# Designing an antibody Fv against an alphaproteobacterial STAS-like domain-containing protein

The target is a STAS-like domain-containing protein from Alphaproteobacteria.

Target sequence: MVITVLDHVPHCYTPQDGTVILALLRPAFARGQRITLSFSGVSDVPSSFINASLVPFVQAYGADWVKAHLVLTGVTRQVADMVRRCFANAERILEAA

Starting antibody Fv, heavy-chain then light-chain: VH: DVQLQESGPSLVKPSQTLSLTCSVTGDFDEYFLVSWIRKFPGNRLEYMGYVDYDNEQYYNPSLKSRISITRDTSKNQYYLDLNSVTTEDTATYYCANLQRYYWGQGTLVTVSA VL: DIVLTQSPATLSVTPGNSVSLSCRASQSVLNLLHWYQQKSHESPRLLIKAASTRRSGIPSRFSGSGSGTDFTLSINSVETEDFGMYFCQQYLRPSVTFGGGTKLEIK

Modelled complex:
Amino acid sequence: MVITVLDHVPHCYTPQDGTVILALLRPAFARGQRITLSFSGVSDVPSSFINASLVPFVQAYGADWVKAHLVLTGVTRQVADMVRRCFANAERILEAA
Amino acid sequence: DVQLQESGPSLVKPSQTLSLTCSVTGDFDEYFLVSWIRKFPGNRLEYMGYVDYDNEQYYNPSLKSRISITRDTSKNQYYLDLNSVTTEDTATYYCANLQRYYWGQGTLVTVSA
Amino acid sequence: DIVLTQSPATLSVTPGNSVSLSCRASQSVLNLLHWYQQKSHESPRLLIKAASTRRSGIPSRFSGSGSGTDFTLSINSVETEDFGMYFCQQYLRPSVTFGGGTKLEIK
Repeated sequence: MVITVLDHVPHCYTPQDGTVILALLRPAFARGQRITLSFSGVSDVPSSFINASLVPFVQAYGADWVKAHLVLTGVTRQVADMVRRCFANAERILEAA
Repeated sequence: DVQLQESGPSLVKPSQTLSLTCSVTGDFDEYFLVSWIRKFPGNRLEYMGYVDYDNEQYYNPSLKSRISITRDTSKNQYYLDLNSVTTEDTATYYCANLQRYYWGQGTLVTVSA
Repeated sequence: DIVLTQSPATLSVTPGNSVSLSCRASQSVLNLLHWYQQKSHESPRLLIKAASTRRSGIPSRFSGSGSGTDFTLSINSVETEDFGMYFCQQYLRPSVTFGGGTKLEIK
């Protein structure tokens, strides 16, 4: 299943934009499905967007699980680095608690 | 830190509903999952199910017709109801967050006439 | 459901010797498998996460290996404190499952 981010939000700027993406992914992840999420056309994202769209799944299922069920395509270096940073921070919080 | 504590009756009669409460305290976020797991007298563990942060429930198929897992976010409490119990439901019941590896101390529930 | 089969059911060992515990999944769970230890009257304790990553504070004599369907927990030079139950747990699906357990006991 492929979801293109810009088909569902006009930009990836806000936590509200992120919650739209979260809502699309949640039913599929609840069934254990593997999803491809395309960032085609997105040059950069703030941490607030990633924290609202993807990090809740890391907190619920763990980063290993998310990496196994989520494939990111069409990402710029900035987008890839932001996702990596946000996931690493979420994992650090889980291990510390 | 996070603490989970099970509470409820230690003795339930056959055909009744077993009802347990898990109280969660400490520093946890809104994405915290609570699962229920039980350990039978022979040391076998059985995953029973969970309720997630959006109130979605996931139940072990072997229990699906008898089990309900719910929560009250205002109280940080999670509930297990198991209907129509038999002596084979005698077990130690745990609530847990498996992603952060927090387990309650467990509560023994005996089903006996 | 994903069935996890642990073998052997009971493993008797003299302290100082090394052992391997097996967990086999009915379908691939990738590396999404945990190993737990449970001693009498205690809650389960995570030893190994994601097939091979030792949890902080777990002694280095514990190690995990495998992926897909075949997983192994190894304990080098078993100590008396290691006796108890060992469970594998898959988390590929939100509805997790546990293996039947291996009892590690003194020979």

Every structure here is a model, and every effect on binding was read from a computed interface score, not from an experiment. Numbering is sequential along each chain.

## 1. Trial 1: heavy-chain D52W and light-chain L92W

Heavy-chain Asp52, in CDR-H2, and light-chain Leu92, in CDR-L3, were both replaced by Trp. Neither original residue had a steady contact with the target.

Predicted consequence of D52W with L92W: much stronger binding. The pair was carried forward.

Heavy-chain Trp52 now lay against target Arg26, Pro56, Phe57 and Ala60. Light-chain Trp92 rested on target His69, and its backbone hydrogen-bonded to Trp65 and His69. The pose also shifted, and light-chain Tyr91 gained a hydrogen bond to target Asp64. Large aromatic surfaces probably helped, though the trial does not separate the two replacements.

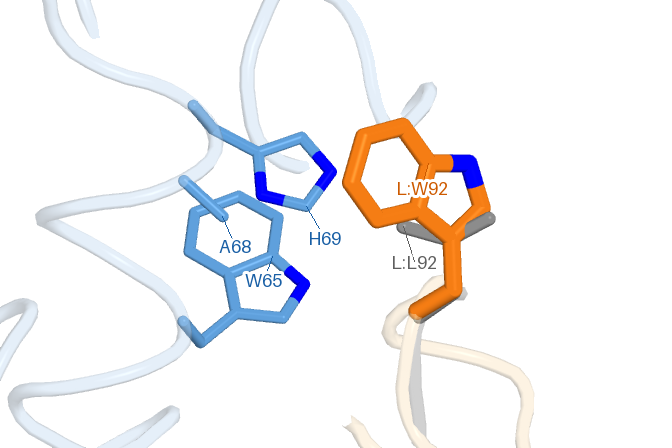
Light-chain L92W, with the old side chain in gray, the new one in orange and target Trp65, Ala68 and His69 in blue. Only one of the repeated predictions is pictured each time, with dashes for its possible hydrogen bonds; only those that persist from model to model count as bonds in the text.

## 2. Trial 2: heavy-chain E56Y and light-chain W92N

Heavy-chain Glu56, in CDR-H2, packed against target Arg26 and formed a salt bridge with it. Light-chain Trp92 had the His69 and Trp65 contacts just described.

In the E56Y and W92N variant, the modelled bond with the target was stronger than in the incumbent. Both replacements were kept.

Heavy-chain Tyr56 still packed against Arg26, without the salt bridge. Light-chain Asn92 kept both backbone hydrogen bonds and added one from its side chain to His69. A polar side chain plausibly suits His69, but the gain belongs to the pair.

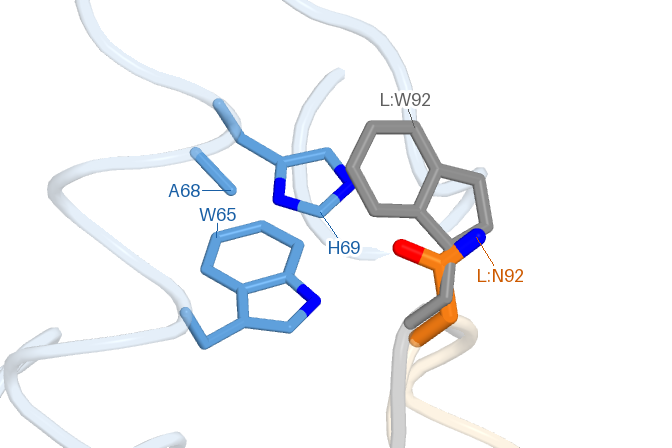
Light-chain W92N near target Trp65, Ala68 and His69.

## 3. Trial 3: heavy-chain Y56E and light-chain N92L

This trial returned both positions to their starting residues, but now beside heavy-chain Trp52. The outgoing Tyr56 packed on target Arg26, and the outgoing Asn92 hydrogen-bonded to Trp65 and His69.

Adding Y56E and N92L to the binder was expected to make binding much weaker. The incumbent stayed.

Heavy-chain Glu56 regained its salt bridge with Arg26, while light-chain Leu92 kept only the backbone bond to Trp65. Heavy-chain Tyr50 and Arg100 also lost packing on target Tyr61 and Ala97. Leucine's side chain cannot hydrogen-bond to His69, which may be part of the cost.

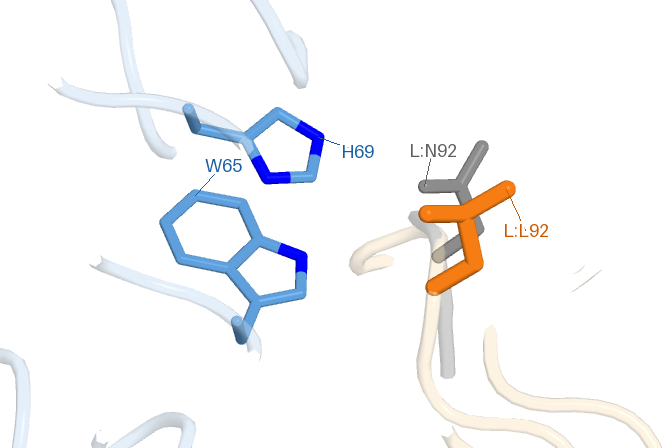
Light-chain N92L near target Trp65 and His69.

## 4. Trial 4: heavy-chain Y53R

Heavy-chain Tyr53, in CDR-H2, packed against target Pro56. Here it became Arg.

The computed effect of Y53R on binding, judged against the incumbent, was roughly neutral. It was not carried forward.

Arg53 had no steady contact, and heavy-chain Tyr50 stopped packing on target Tyr61. The lost contacts would suggest a penalty, so they do not explain the result; perhaps the Pro56 contact contributed little.

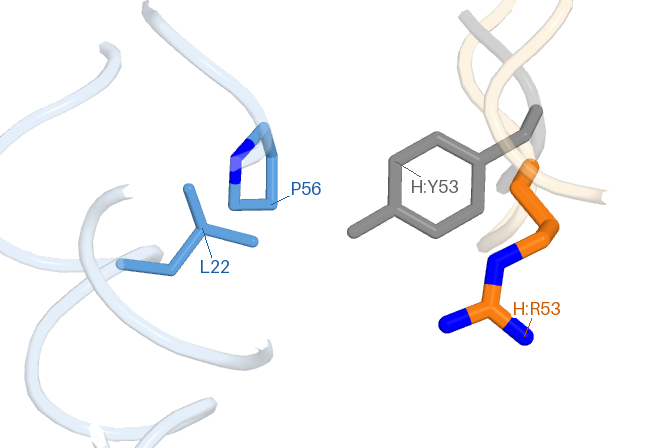
Heavy-chain Y53R near target Leu22 and Pro56.

## 5. Trial 5: heavy-chain W52E and Q99R

Heavy-chain Trp52 covered target Arg26, Pro56, Phe57 and Ala60. Heavy-chain Gln99, in CDR-H3, packed on Ala60 and Tyr61, and its side chain hydrogen-bonded to the backbone of Ala60, Tyr61 and Gly62.

The W52E and Q99R variant looked, by prediction, like a worse binder than the incumbent, which remained in place.

Glu52 formed a salt bridge with Arg26 but lost the rest of Trp52's contacts. Arg99 packed on Ala60, Tyr61 and Gly62 without the hydrogen bonds. One charge pair probably did not repay the lost contacts, though the two replacements were not separated.

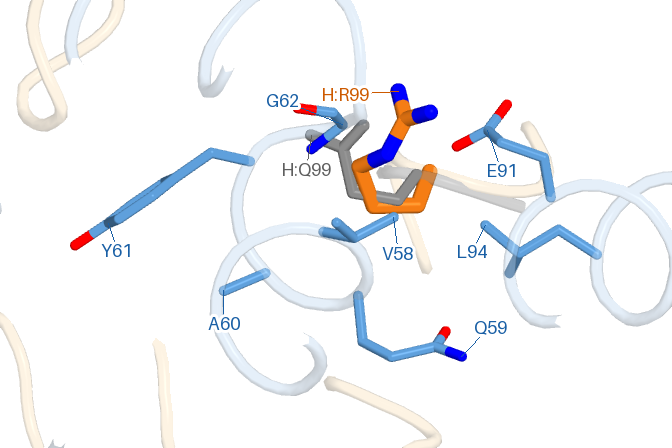
Heavy-chain Q99R near target Val58, Gln59, Ala60, Tyr61, Gly62, Glu91 and Leu94.

## 6. Trial 6: heavy-chain Y56D, light-chain A50M and R93K

Heavy-chain Tyr56 packed on target Arg26. Light-chain Ala50, in CDR-L2, made only slight contact with Asp64, and light-chain Arg93, in CDR-L3, only slight contact with target Arg31, Gly32 and Trp65.

For the binder carrying all three, the predicted association with the target was strongly disfavored relative to the incumbent. None was kept.

The model gave no reliable placement for this variant, so its contacts cannot explain the drop or assign it to one replacement.

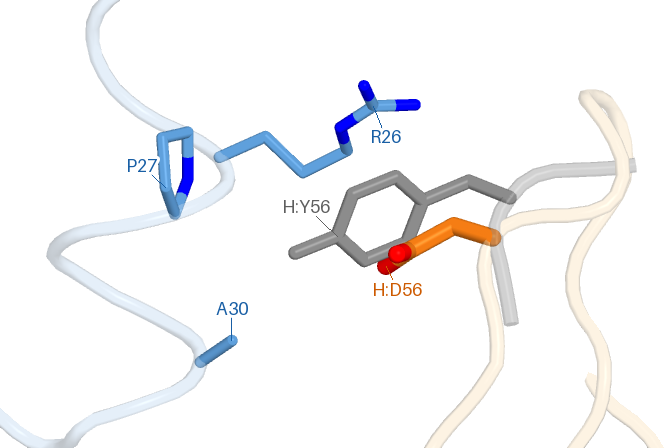
Heavy-chain Y56D near target Arg26, Pro27 and Ala30.

## 7. Trial 7: light-chain L32Y and N92S

Light-chain Leu32, in CDR-L1, packed on target Asp64 and Trp65. Light-chain Asn92 hydrogen-bonded to Trp65 through its backbone and to His69 through both backbone and side chain.

Predicted consequence of L32Y with N92S: much weaker binding. The incumbent stood.

Again no dependable pose emerged, so the cause stays open. Both changes fell where the light chain meets Trp65.

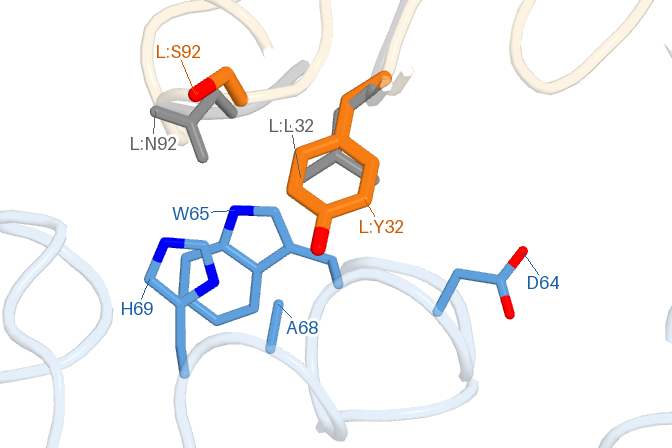
Light-chain L32Y and N92S near target Asp64, Trp65, Ala68 and His69.

## 8. Trial 8: heavy-chain L33Q and Y53K

Heavy-chain Leu33, in CDR-H1, packed on target Ala60, and heavy-chain Tyr53 on Pro56.

In the L33Q and Y53K variant, the modelled bond with the target was about as strong as in the incumbent. Neither replacement was adopted.

Gln33 still packed on Ala60, while Lys53 had no steady contact. As with Arg53, losing the Pro56 contact carried no clear predicted cost.

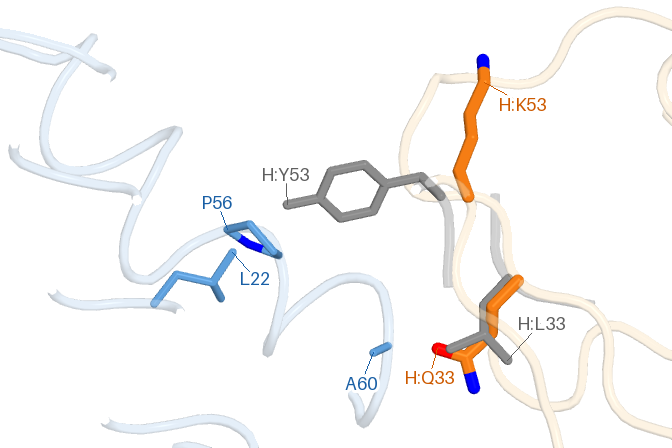
Heavy-chain L33Q and Y53K near target Leu22, Pro56 and Ala60.

## 9. Trial 9: light-chain Y91F and P94K

Light-chain Tyr91, in CDR-L3, packed on target Asp64 and hydrogen-bonded to it, with a backbone bond to Trp65. Light-chain Pro94 packed on Ala30, Tyr61 and Trp65.

Adding Y91F and P94K to the binder was expected to make binding much weaker. Both were dropped.

Phe91 kept the backbone bond and packed on Tyr61 and Trp65, but without a hydroxyl it could not hydrogen-bond to Asp64. Lys94 instead sat against target Arg31, a residue of like charge. Either change may have contributed.

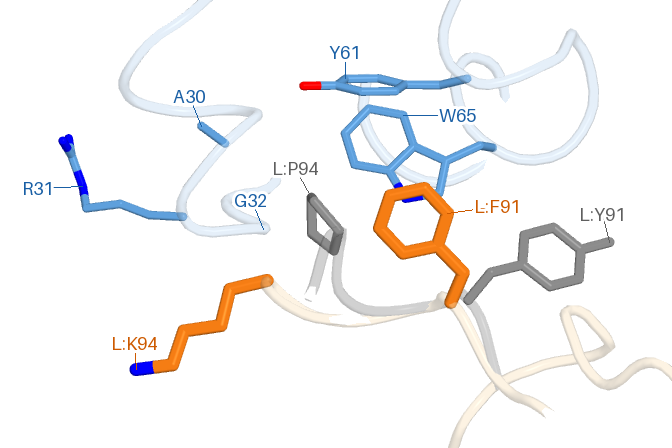
Light-chain P94K and Y91F near target Ala30, Arg31, Gly32, Tyr61 and Trp65, with the old binder laid onto the new pose.

## 10. Trial 10: heavy-chain F28Y, L33V and Y50R

Heavy-chain Phe28, in CDR-H1, had no steady contact. Leu33 packed on target Ala60, and Tyr50, in CDR-H2, packed on and hydrogen-bonded to Tyr61.

The computed effect of F28Y, L33V and Y50R on binding, judged against the incumbent, was an improvement. All three were carried forward.

Tyr28 still had no steady contact, Val33 kept Ala60, and Arg50 only grazed Tyr61. Elsewhere, heavy-chain Tyr31 gained a hydrogen bond to the backbone of target Asn51 and packing on Val55. These gains may have outweighed the losses, but the contacts do not show which replacement mattered.

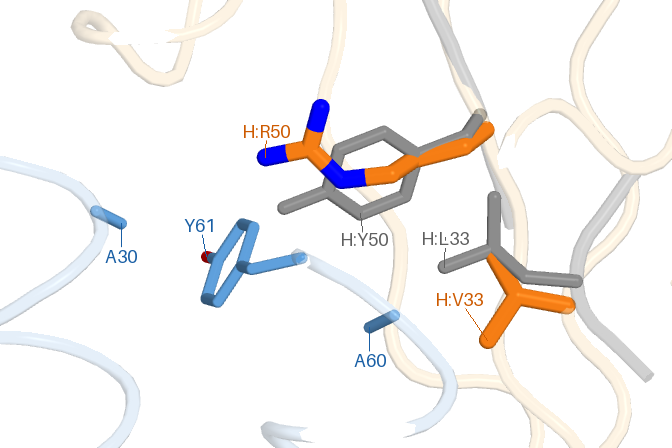
Heavy-chain Y50R and L33V near target Ala30, Ala60 and Tyr61.

## 11. Trial 11: heavy-chain W52D

Heavy-chain Trp52, now also touching target Tyr61 besides Arg26, Pro56, Phe57 and Ala60, was returned alone to the starting Asp.

The W52D variant looked, by prediction, like a far worse binder than the incumbent, which was retained.

Asp52 formed a salt bridge with Arg26 but lost the other contacts, and heavy-chain Tyr31 lost those to Asn51 and Val55. As a single replacement, this ties the drop to position 52. A small charged side chain probably cannot replace Trp's broad aromatic surface.

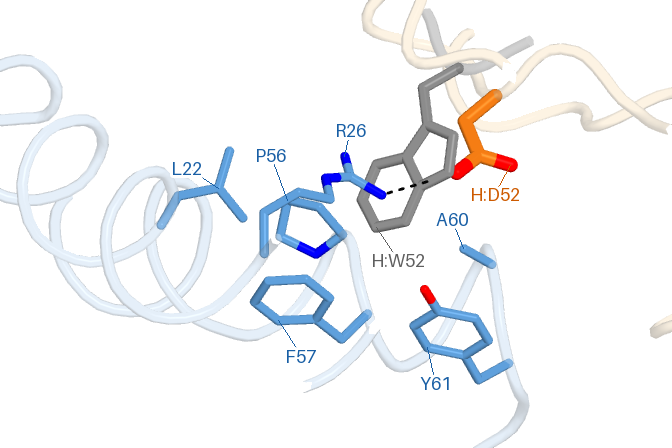
Heavy-chain W52D near target Leu22, Arg26, Pro56, Phe57, Ala60 and Tyr61.

## 12. Trial 12: heavy-chain V33Y

Heavy-chain Val33 packed on target Ala60. It was replaced alone by Tyr.

For the binder carrying V33Y, the predicted association with the target was favored over the incumbent, and the replacement was kept.

Tyr33 packed on Gln59 and Ala60, and its side chain hydrogen-bonded to the backbone of Pro56. Heavy-chain Arg50 gained packing on Ala60 and a hydrogen bond to its backbone. Tyr's larger, partly polar side chain likely suited this spot better than Val.

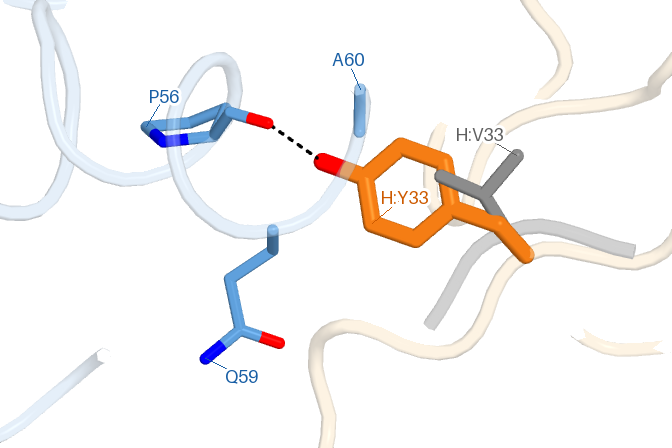
Heavy-chain V33Y near target Pro56, Gln59 and Ala60.

## 13. Trial 13: heavy-chain Y56S and light-chain L32R

Heavy-chain Tyr56 packed on target Arg26, and light-chain Leu32 on Asp64 and Trp65.

Predicted consequence of Y56S with L32R: much weaker binding. The incumbent was unchanged.

The variant had no trustworthy pose, so the contacts cannot say which replacement did the harm.

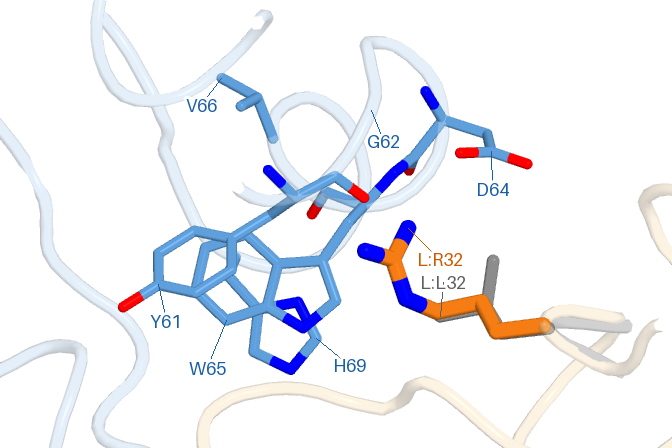
Light-chain L32R near target Tyr61, Gly62, Asp64, Trp65, Val66 and His69, laid onto the earlier design's pose.

## 14. Trial 14: heavy-chain Y53N, Y56F and Q99P

Heavy-chain Tyr53 packed on target Pro56 and Tyr56 on Arg26. Gln99 packed on Gln59, Ala60, Tyr61 and Leu94, with a side-chain hydrogen bond to the backbone of Gly62.

In the Y53N, Y56F and Q99P variant, the modelled bond with the target was far weaker than in the incumbent. All three were set aside.

Asn53 had no steady contact, and Phe56 still packed on Arg26. Pro99 lost Tyr61 and the Gly62 bond, since its side chain cannot hydrogen-bond. That is a plausible part of the cost, but not an isolated one.

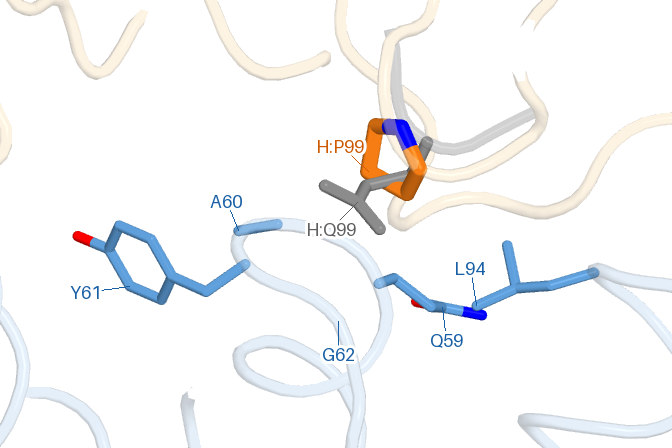
Heavy-chain Q99P near target Gln59, Ala60, Tyr61, Gly62 and Leu94.

## 15. Trial 15: heavy-chain Y33R, Y56F and Y58W

Heavy-chain Tyr33 packed on target Gln59 and Ala60 and hydrogen-bonded to the Pro56 backbone. Tyr56 packed on Arg26, and Tyr58, in CDR-H2, on Ala30.

Adding Y33R, Y56F and Y58W to the binder was expected to make binding much weaker. The incumbent held.

Arg33 kept Ala60 but lost Gln59 and Pro56, and heavy-chain Arg50 lost its Ala60 contacts. Phe56 and Trp58 kept or extended theirs. Two positive side chains near Ala60 may have disfavored each other, though the trio was not separated.

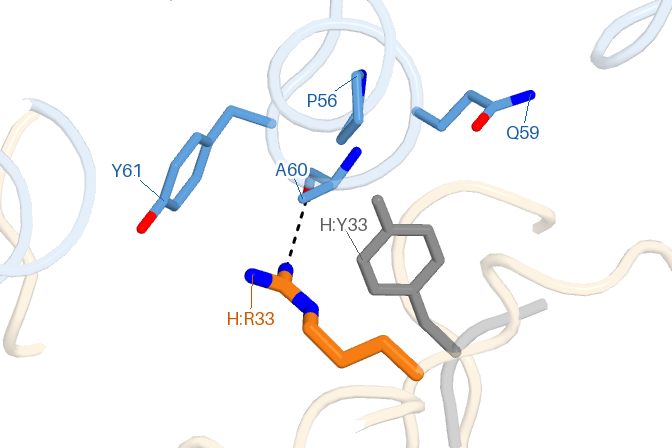
Heavy-chain Y33R near target Pro56, Gln59, Ala60 and Tyr61.

## 16. Trial 16: heavy-chain Y56T and light-chain Y91F

Heavy-chain Tyr56 packed on target Arg26. Light-chain Tyr91 packed on and hydrogen-bonded to Asp64, with a backbone bond to Trp65.

The computed effect of Y56T and Y91F on binding, judged against the incumbent, was a large reduction. Neither was kept.

No reliable pose was available. Phe91 lacks the hydroxyl that bonded to Asp64, a possible factor alongside the loss of Tyr56.

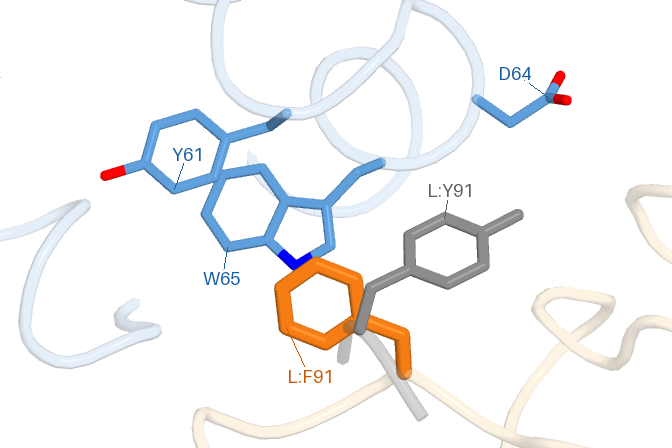
Light-chain Y91F near target Tyr61, Asp64 and Trp65.

## 17. Trial 17: heavy-chain Y56W and light-chain K49E

Heavy-chain Tyr56 packed on target Arg26. Light-chain Lys49, a framework residue, formed a salt bridge with target Glu95.

The Y56W and K49E variant looked, by prediction, like a worse binder than the incumbent, so neither replacement was taken up.

Trp56 packed on Arg26 and Pro27, but Glu49 had no steady contact. Placing a negative charge near Glu95 probably hurt, although Trp56 cannot be cleared.

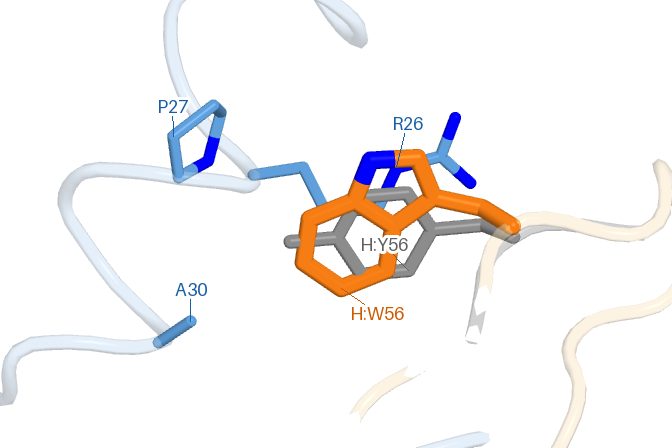
Heavy-chain Y56W near target Arg26, Pro27 and Ala30.

## The best design

The best design overall was the incumbent left by Trial 12, predicted to bind far better than the start. It carries heavy-chain F28Y, L33Y, Y50R, D52W and E56Y, and light-chain L92N.

Final antibody Fv, heavy-chain then light-chain: VH: DVQLQESGPSLVKPSQTLSLTCSVTGDYDEYFYVSWIRKFPGNRLEYMGRVWYDNYQYYNPSLKSRISITRDTSKNQYYLDLNSVTTEDTATYYCANLQRYYWGQGTLVTVSA VL: DIVLTQSPATLSVTPGNSVSLSCRASQSVLNLLHWYQQKSHESPRLLIKAASTRRSGIPSRFSGSGSGTDFTLSINSVETEDFGMYFCQQYNRPSVTFGGGTKLEIK

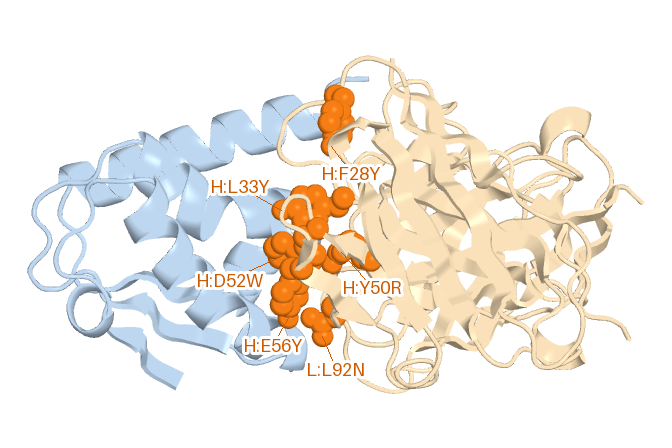
The whole final complex, with the target in pale blue, the binder in pale orange and the side chains that differ from the start as orange spheres.

## What this target wants from a binder

The predictions favor a broad aromatic side chain at heavy-chain 52, over target Arg26, Pro56, Phe57, Ala60 and Tyr61. This is the clearest lesson: Asp alone was far worse there despite its salt bridge with Arg26. Heavy-chain 33 favors Tyr, which improved on Val by itself.

Other preferences are less certain, because the replacements came in groups. Tyr at heavy-chain 56, against Arg26, was never bettered, and Gln at heavy-chain 99 suits the stretch from Gln59 to Gly62. On the light chain, the predictions favor Leu32 beside Asp64 and Trp65, Tyr91 with its hydroxyl for Asp64, Asn92 near Trp65 and His69, and a positive Lys49 facing Glu95.

Heavy-chain 53 looks more forgiving, since Arg alone was about neutral. The main things to avoid are trading the aromatic surface at heavy-chain 52 for a lone charge and, more tentatively, putting like charges together at Glu95 or Arg31.